# A minibinder against a Sphingomonas lysozyme inhibitor domain

The target was a C-type lysozyme inhibitor domain-containing protein from Sphingomonas, possibly just one domain of it. Its site comprised a short helix, an extended proline-rich loop, and a patch of strands with an adjoining loop.

Target sequence: MNIRNLLPAAAVALLALSACENKPQEVTNVAPDPMASVLANKAPIELPPSIKADASLRCKDNSLAFVTFFEGDKQALVKTSKDGTPVKLTAEKAGDPLTAEGYVLTGTPKSVTLTQPGKSAQVCKVG

Starting binder, 64 residues in three helices: QERLRRLIRYFLRYPAPEYRERLAERGLSREEIKERLVIAFVWFLDSVGEPVTEEAIRELRRAL

Modelled complex:
């Protein structure tokens, strides 16, 4: 009998296995990488809730506060200047004070009570 | 430094294009979308346990 039974699908199969060899190099971990951690956890990147309100406020001491309130009433962002670094404040339950280290925020977009690092609580209002 | 650049590159490649498109479909301006991307980056940094710093925000804004 001839070589048809020996036409080795094995040679073709060996070529197909080269795709598997590329996979191990993706798993090589030289150092902890935040991208690798995100992918390994397969958690979707969390996006902010919809914005409920943006407020530009003047505090009792004449400083400015820029507060973004999010739907769900469990998060806000606070900036102390227009281009400032935002601080994310959170609450465990909707309606609870929104907090971060050194921050406490309560109130409405028209009038808040804000505590900041190095300051006592003060009222901040639109305008 | 190199860690922050990798985080920004990942954010701009992976979540940002789809989020930008959804915001544009809602009629947000280019500048409004940029500000929403800065906000989304804050959530991203928090989710991966990285600090939200002035440098991180500045570097993201430079890349937008």
């Amino acid at each position: 009998m001839n070589i048809r039974n020996l036409l080795p699908a094995a040679a073709v199969a060996l070529l197909a296995l080269s795709a598997c060899e590329n996979k191990p190099q993706e798993v090589t971990n030289v150092a902890p990488d935040p991208m690798a951690s995100v992918l390994a956890n397969k958690a979707p990147i969390e996006l902010p809730p919809s914005i409920k309100a943006d407020a530009s406020l003047r505090c009792k001491d004449n400083s400015l506060a820029f507060v973004t309130f999010f739907e769900g009433d469990k998060q806000a962002l606070v900036k102390t200047s227009k281009d400032g670094t935002p601080v994310k404040l959170t609450a465990e339950k909707a309606g609870d004070p929104l907090t971060a280290e050194g921050y406490v925020l309560t109130g409405t977009p028209k009038s808040v009570t804000l505590t900041q690092p190095g300051k006592s609580a003060q009222v901040c209002k639109v305008g | 430094q190199e860690r922050l650049r990798r985080l920004i590159r990942y954010f701009l490649r992976y979540p940002a294009p789809e989020y930008r498109e959804r915001l544009a479909e809602r009629g947000l301006s280019r500048e409004e979308i940029k500000e929403r991307l800065v906000i989304a980056f804050v959530w991203f940094l928090d989710s991966v346990g990285e600090p939200v710093t002035e440098e991180a925000i500045r570097e993201l804004r430079r890349a937008l």

All structures and effects were computed, not measured, with each effect obtained by comparing predicted interfaces. A script made each mutant from the incumbent, the best design so far, against which it was then judged. Residues below belong to the binder unless assigned to the target.

## Helix 1 and the middle of helix 2

The first mutant had phenylalanine in place of Leu7, a helix 1 residue with no steady target contact, and glutamate in place of Asp46, which formed a salt bridge from helix 2 to the target's Lys88. The modelled interface deteriorated. Phe7 reached the target's Pro34 and Met35, and Glu46 kept the bridge, but Trp43 lost contact with the target's Glu46. Either larger side chain may have disturbed the fit.

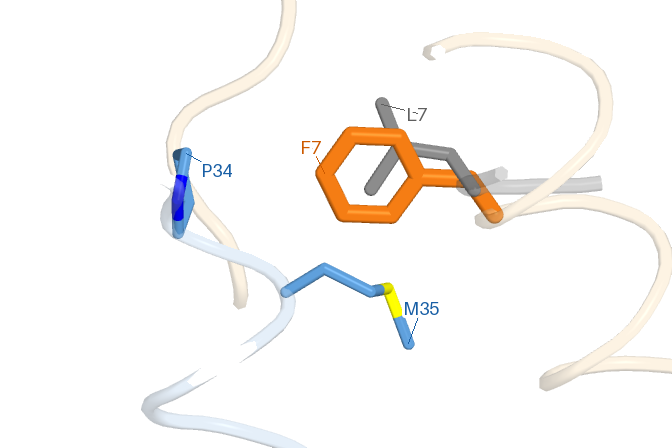
Phenylalanine (orange) in place of Leu7 (gray), with the target's Pro34 and Met35 in blue. In every panel, a dashed line is a polar contact in that particular model; the description keeps to bonds found in a majority of the models.

Next came serine in place of Tyr14, which had no regular partner on the target, and alanine in place of Trp43. The tryptophan lay between the target's loop, from Glu46 to Pro49, and its strand residues Phe70, Gln75, Leu77 and Lys88. Predicted affinity fell sharply, and the binder could no longer be placed reliably. A methyl group probably could not fill the space left by the indole.

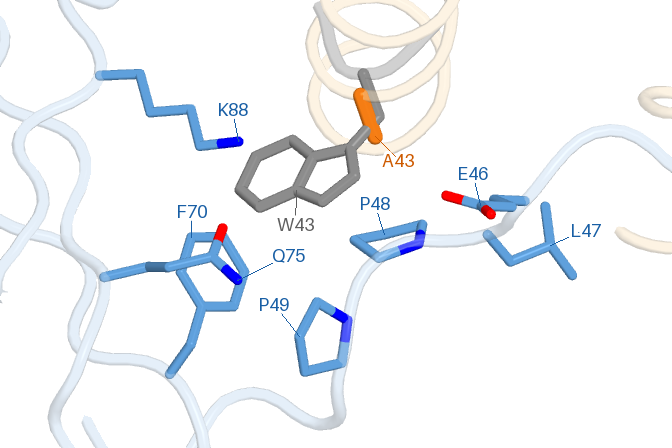
Alanine in place of Trp43, with the target's Glu46 to Pro49, Phe70, Gln75 and Lys88.

Leucine in place of Arg22, which made no consistent contact from helix 1, accompanied methionine in place of Asp46, the partner of the target's Lys88. The predicted effect was strongly negative, with no dependable binding geometry. Methionine cannot form a salt bridge, which offered a plausible cause, although the arginine may also have mattered.

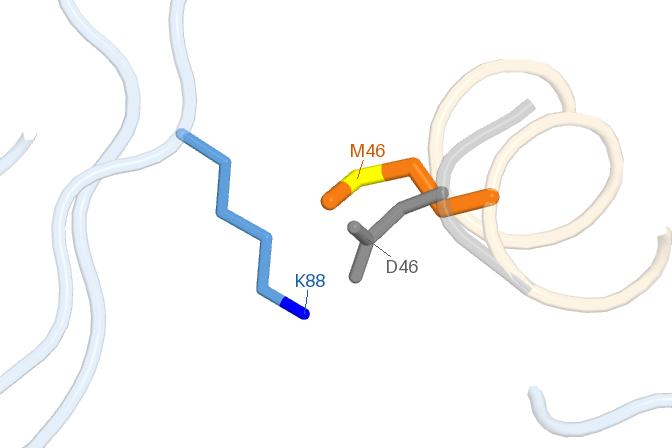
Methionine in place of Asp46, with the target's Lys88.

Another mutant combined arginine in place of Glu21, also without a steady contact, with methionine in place of Trp43, between the target's loop and strands. This was predicted to weaken binding greatly, and the binder's position became uncertain. Methionine is hydrophobic, but its flexible chain was presumably a poor substitute for a broad, flat ring.

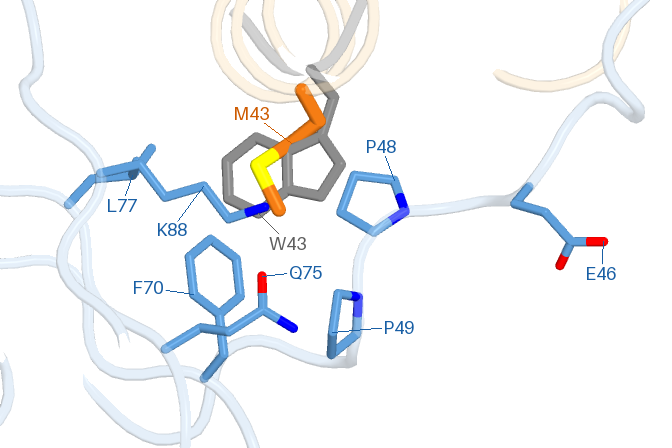
Methionine in place of Trp43, with target residues including Pro48, Pro49, Phe70 and Leu77.

Glutamate in place of Arg6, which was salt-bridged to the target's Asp33, came with glutamate in place of Arg26, a loop residue that grazed the target's Ser50. Predicted affinity was essentially unchanged, and the incumbent stayed. Glu6 now faced a like charge, Glu26 made no lasting contact, and Val42 picked up the target's Lys88. The bridge apparently contributed little, perhaps because water screened it.

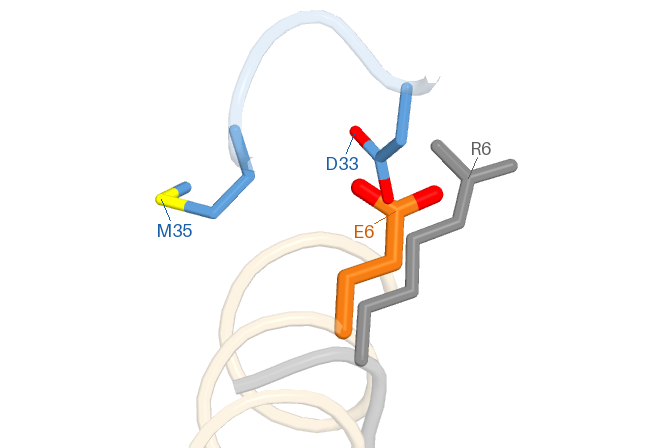
Glutamate in place of Arg6, with the target's Asp33 and Met35.

## Helix 2 and its flanks

On helix 2, Arg36 rested on the target's Ile51 and Val42 on its Pro86. With methionine in place of Arg36 and leucine in place of Val42, the modelled interface deteriorated badly. Both new residues kept those partners, Leu42 added the target's Leu77, and Glu54 met its Thr85. However, Tyr10 left the target's Met35 and Ile57 left its Pro86, suggesting that local gains came at the expense of the wider fit.

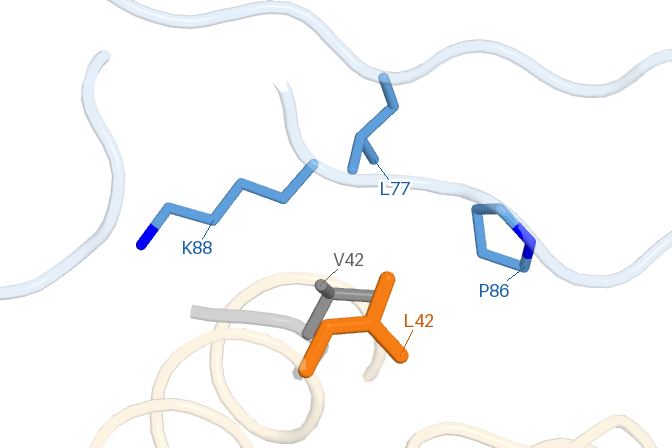
Leucine in place of Val42, with the target's Leu77, Pro86 and Lys88.

Glutamine in place of Arg36, the neighbor of the target's Ile51, was paired with lysine in place of Val48, which touched the target's Val38. Predicted affinity fell. The binder shifted: Lys48 retained the valine's partner, but Gln36 only brushed the target's Ile51, and Tyr10 lost its contact with the target's Met35. A charge may have been unwelcome beside this largely nonpolar target helix.

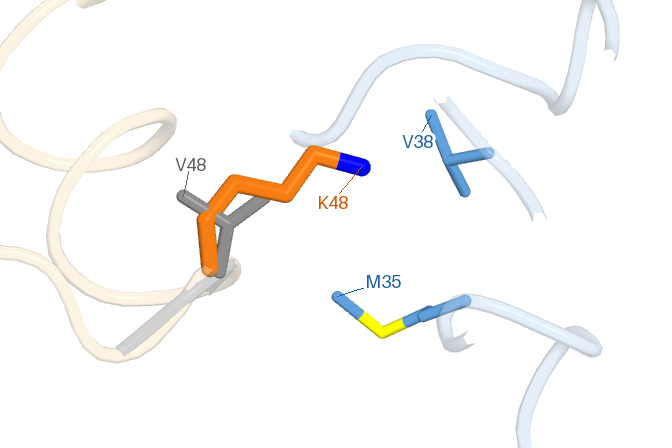
Lysine in place of Val48, with the old binder laid onto the new pose and the target's Met35 and Val38 drawn.

The next edits were leucine in place of Arg3, which lay against the target's Pro34, and proline in place of Arg36, against its Ile51. Their predicted effect was negative. Leu3 settled on the target's Met35 instead, while Pro36 had no stable partner. Proline lacks both arginine's reach and a backbone amide hydrogen, so lost packing or a strained helix could have been responsible.

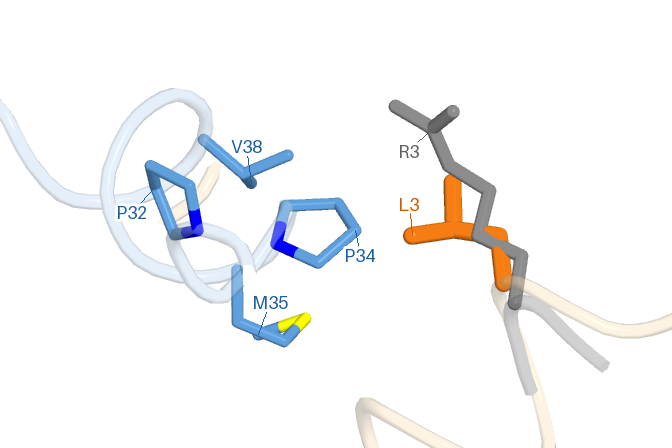
Leucine in place of Arg3, with the target's Pro32, Pro34, Met35 and Val38.

Isoleucine in place of Arg36, at the target's Ile51, was tested with phenylalanine in place of Trp43, in the pocket between the target's loop and strands. Predicted affinity fell steeply. Ile36 made no steady contact. Phe43 stayed in the pocket but missed the target's Glu46, Leu47 and Leu77. Shortening both side chains may have loosened helix 2.

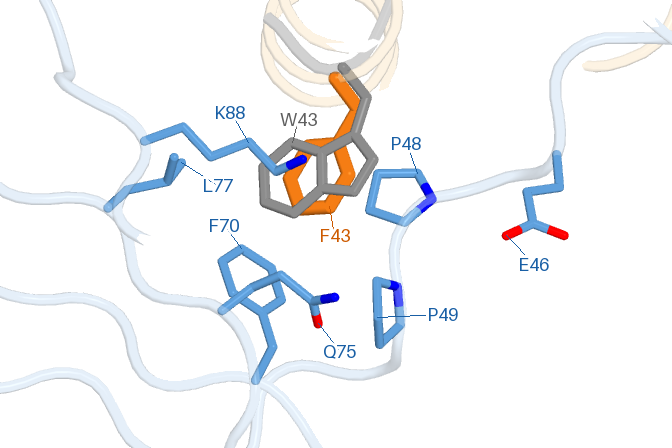
Phenylalanine in place of Trp43, with target residues including Pro48, Phe70, Leu77 and Lys88.

Phenylalanine in place of the pocket residue Trp43 was then combined with serine in place of Glu54, which skimmed the target's Thr85 from helix 3. The modelled interface improved, and this mutant became the incumbent. Phe43 kept all the tryptophan's partners except the target's Leu47, and Ser54 made a backbone hydrogen bond with its Thr85. Tyr19 and Asp46 gained packing against the target's Pro48 and Lys88, respectively, although Asp46 neared the like-charged target Glu46 and some packing on the target's Met35 and Pro86 was lost. Phenylalanine was evidently acceptable, which cast suspicion on Ile36 in the preceding mutant, but neither edit here could be credited alone.

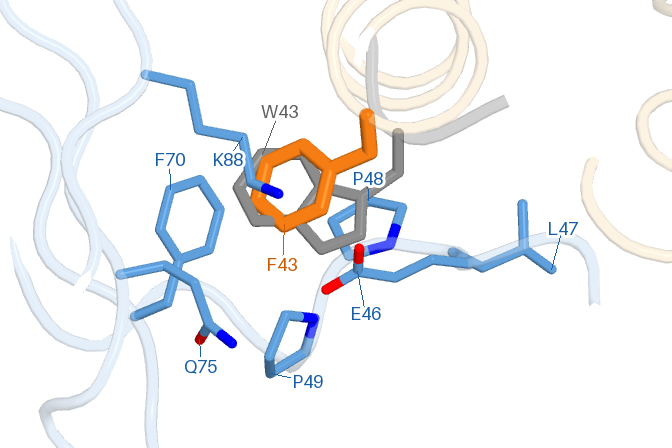
Phenylalanine in place of Trp43, with the target's Glu46 to Pro49, Phe70, Gln75 and Lys88.

## Around the target's short helix and its Thr85 loop

In the new incumbent, Arg6 bridged to the target's Asp33 and leaned on its Met35, while Ser54 bonded to its Thr85. Leucine in place of Arg6 and aspartate in place of Ser54 left predicted affinity about level, and neither was kept. Leu6 still covered the methionine, Asp54 hydrogen-bonded to the threonine, and Val42 regained the target's Pro86. Again the positive charge at position 6 seemed dispensable.

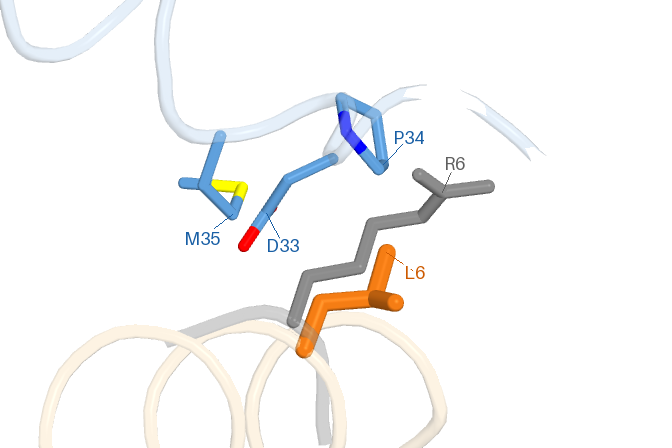
Leucine in place of Arg6, with the target's Asp33, Pro34 and Met35.

Isoleucine in place of Leu23, which had no steady contact from helix 1, came with isoleucine in place of Val48, by now only just touching the target's Lys42. Predicted affinity rose, and both edits were carried forward. Ile48 packed against the target's Leu39, while Ile23 still lacked a partner. Tyr10, Val42 and Ser47 gained the target's Met35, Pro86 and Ile45, respectively, and Arg6 lost its salt bridge. The extra carbon at position 48 may have improved the nonpolar fit, though Ile23 could have helped indirectly.

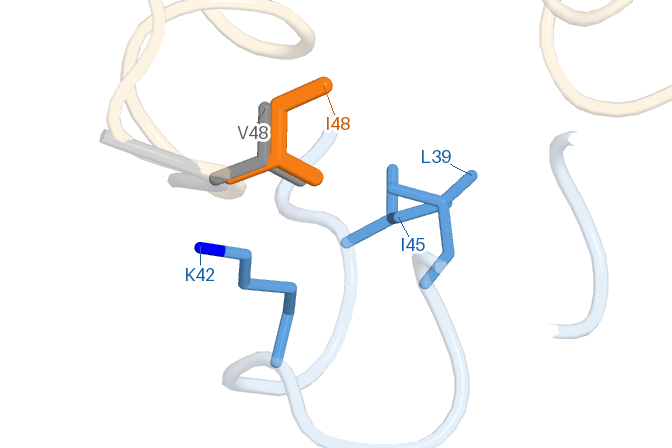
Isoleucine in place of Val48, with the target's Leu39, Lys42 and Ile45.

Phe44 on helix 2 contacted the target's Leu39 and Ile45, and Ile57 on helix 3 was back against its Pro86. With valine in place of Phe44 and methionine in place of Ile57, the predicted effect was roughly neutral, so the incumbent stood. Val44 kept only the target's Ile45, and Met57 stayed on the proline. An aromatic ring did not appear essential at position 44.

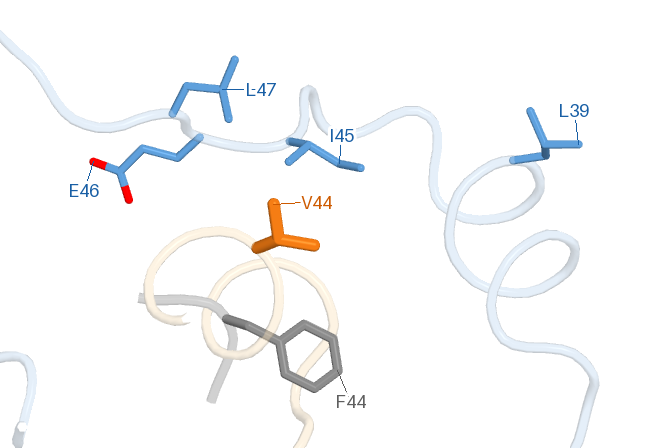
Valine in place of Phe44, with the target's Leu39, Ile45, Glu46 and Leu47.

Histidine in place of Tyr14, now in glancing contact with the target's Asp33, was joined by phenylalanine in place of Ile57, on its Pro86. The modelled interface deteriorated markedly. His14 had no regular partner, and Phe57 covered the target's Thr85 and Pro86, but Phe43 lost the target's Leu77. The rigid ring at position 57 may have propped the binder away from the strands.

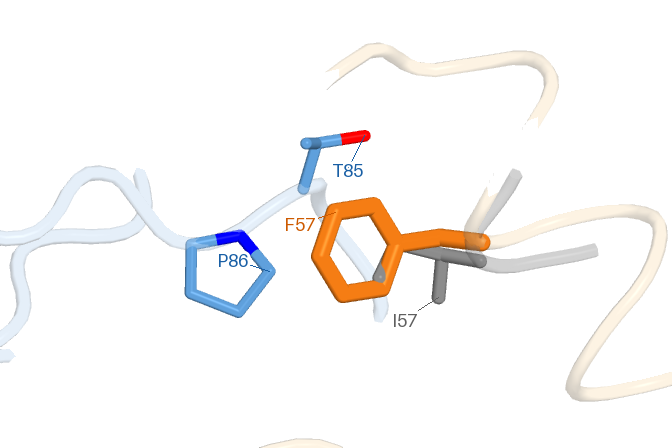
Phenylalanine in place of Ile57, with the target's Thr85 and Pro86.

## The pocket and the neighboring nonpolar patch

Arg22 now hydrogen-bonded to the backbone of the target's Pro48, and Phe43 touched everything the original tryptophan had. Tyrosine in place of Arg22 and glycine in place of Phe43 were predicted to weaken binding severely. No trustworthy arrangement of the complex emerged. Glycine probably emptied the pocket and destabilized the helix, and removing the arginine may have added to the cost.

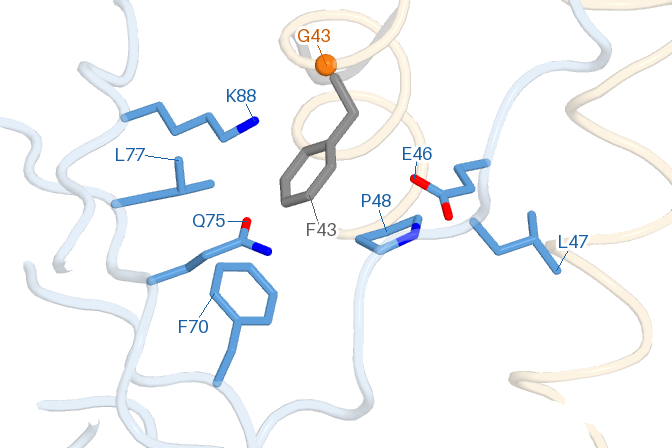
Glycine in place of Phe43, with target residues including Pro48, Phe70, Gln75 and Leu77.

The following mutant carried phenylalanine in place of Arg6, which rested on the target's Met35, and histidine in place of Phe44, on its Leu39 and Ile45. Predicted affinity fell a long way. Phe6 spread over the target's Asp33, Met35 and Leu39, but His44 held no steady contact. Tyr10 also lost the target's Met35, and Phe43 its Glu46. Since valine had been tolerated at position 44, histidine's polarity was a likelier problem than its size, though Phe6 may also have crowded Tyr10.

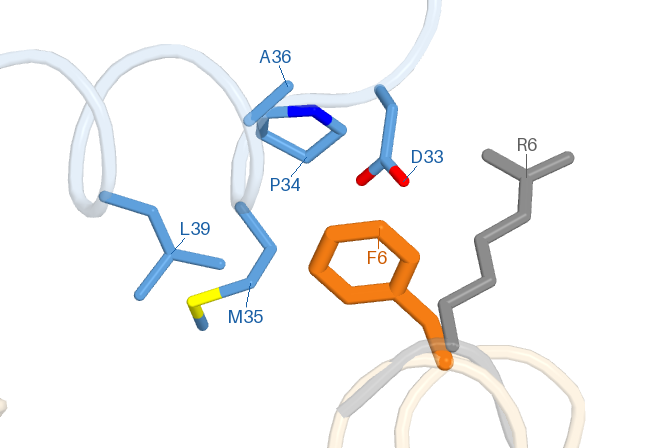
Phenylalanine in place of Arg6, with the target's Asp33 to Ala36 and Leu39.

Tyr10 lay across the target's Met35, Ala36, Leu39 and Ile45, sharing the leucine and isoleucine with Phe44. Phenylalanine in place of Tyr10 and arginine in place of Phe44 had a large negative predicted effect. Both new side chains merely grazed the target, Phe43 lost the target's Glu46, and Ser47 lost its hold on the target's Ile45. A charge in this nonpolar patch was a likely cause, but its effect could not be separated from that of the missing hydroxyl.

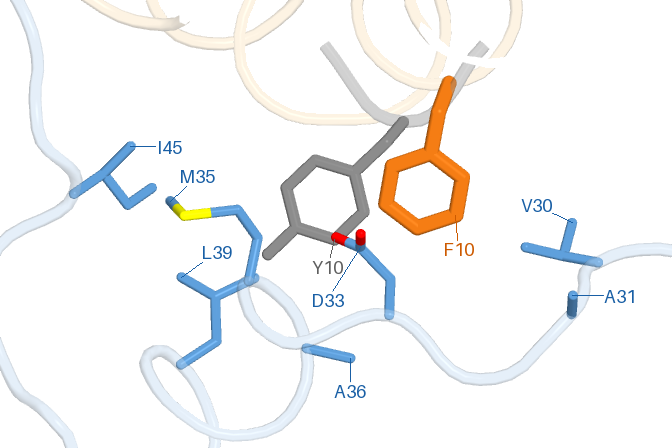
Phenylalanine in place of Tyr10, with target residues including Asp33, Met35, Ala36, Leu39 and Ile45.

Tryptophan in place of Asp46, still bridged to the target's Lys88, was paired with asparagine in place of Ile48, on its Leu39. The modelled interface deteriorated greatly. Trp46 lay against the target's Leu77, Pro86 and Lys88, and Asn48 stayed by the target's Leu39, while Phe43 lost its contact with the target's Gln75. The added bulk apparently could not offset a lost salt bridge and a polar amide set against leucine.

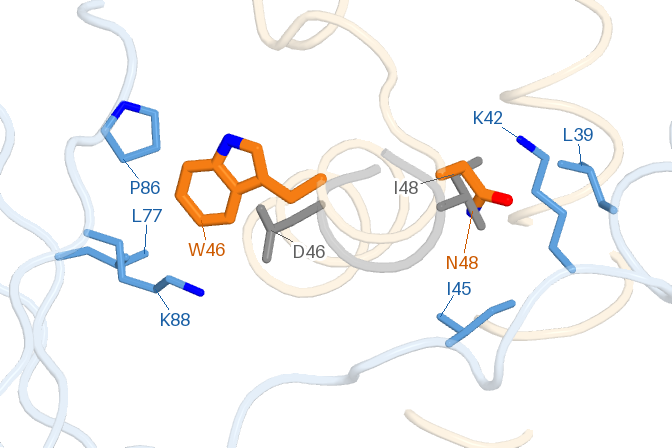
Tryptophan in place of Asp46 and asparagine in place of Ile48, with target residues including Leu39, Leu77, Pro86 and Lys88.

Lysine in place of Phe43, the pocket's occupant, came with valine in place of Ile48, against the target's Leu39. Predicted affinity fell drastically, and the binder had no well-defined placement. Earlier incumbents had docked with Val48, so the likelier cause was the cost of burying lysine's charge near the target's own Lys88.

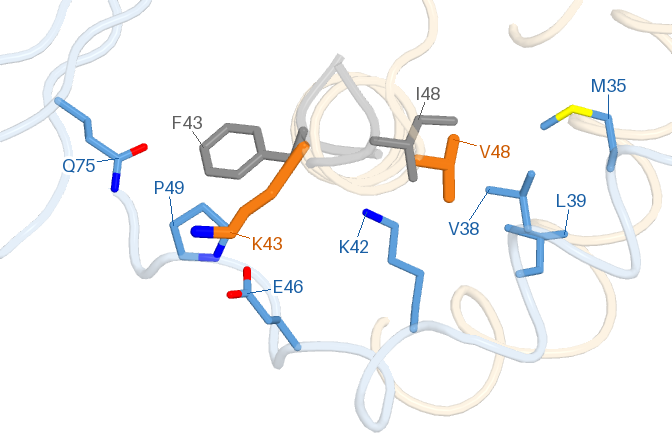
Lysine in place of Phe43 and valine in place of Ile48, with target residues including Leu39, Lys42, Pro49 and Gln75.

## The whole interface

The best design carried isoleucine in place of Leu23, phenylalanine in place of Trp43, isoleucine in place of Val48 and serine in place of Glu54. Its interface was confidently modelled, and its predicted affinity was far above that of the start.

Final binder: QERLRRLIRYFLRYPAPEYRERIAERGLSREEIKERLVIAFVFFLDSIGEPVTSEAIRELRRAL

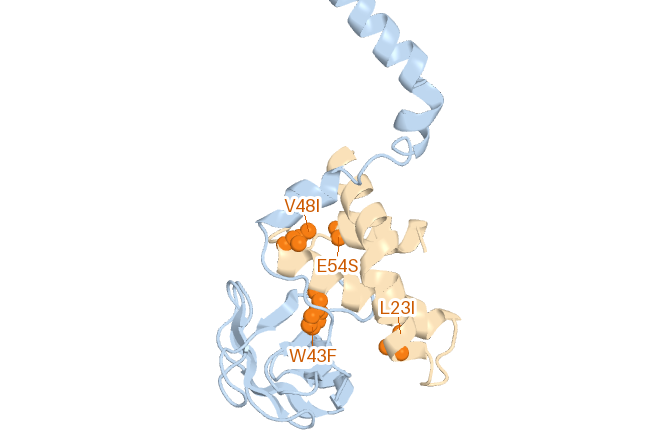
The final complex, with the target pale blue, the binder pale orange and the side chains that differ from the start as orange spheres.

The predictions favored, above all, an aromatic ring at binder position 43, between the target's Pro48 and Pro49 and its strands. They also favored nonpolar cover for the target's Met35, Leu39 and Ile45, supplied by Tyr10, phenylalanine or valine at 44, and isoleucine at 48. Around these, the preferred designs kept Asp46 against the target's Lys88, Arg36 along its Ile51, and Val42 and Ile57 on its Pro86, with methionine tolerated at 57. The salt bridge from Arg6 appeared optional.

Because edits always came in pairs, the cautions remained inferences. The predictions disfavored small, flexible or charged residues at 43, polar or charged ones at 44 and 48, extra bulk at 42 and 57, and every tested replacement for Arg36 or Asp46. They repeatedly went against larger side chains that gained local contacts while Tyr10 or the ring at 43 lost some of theirs.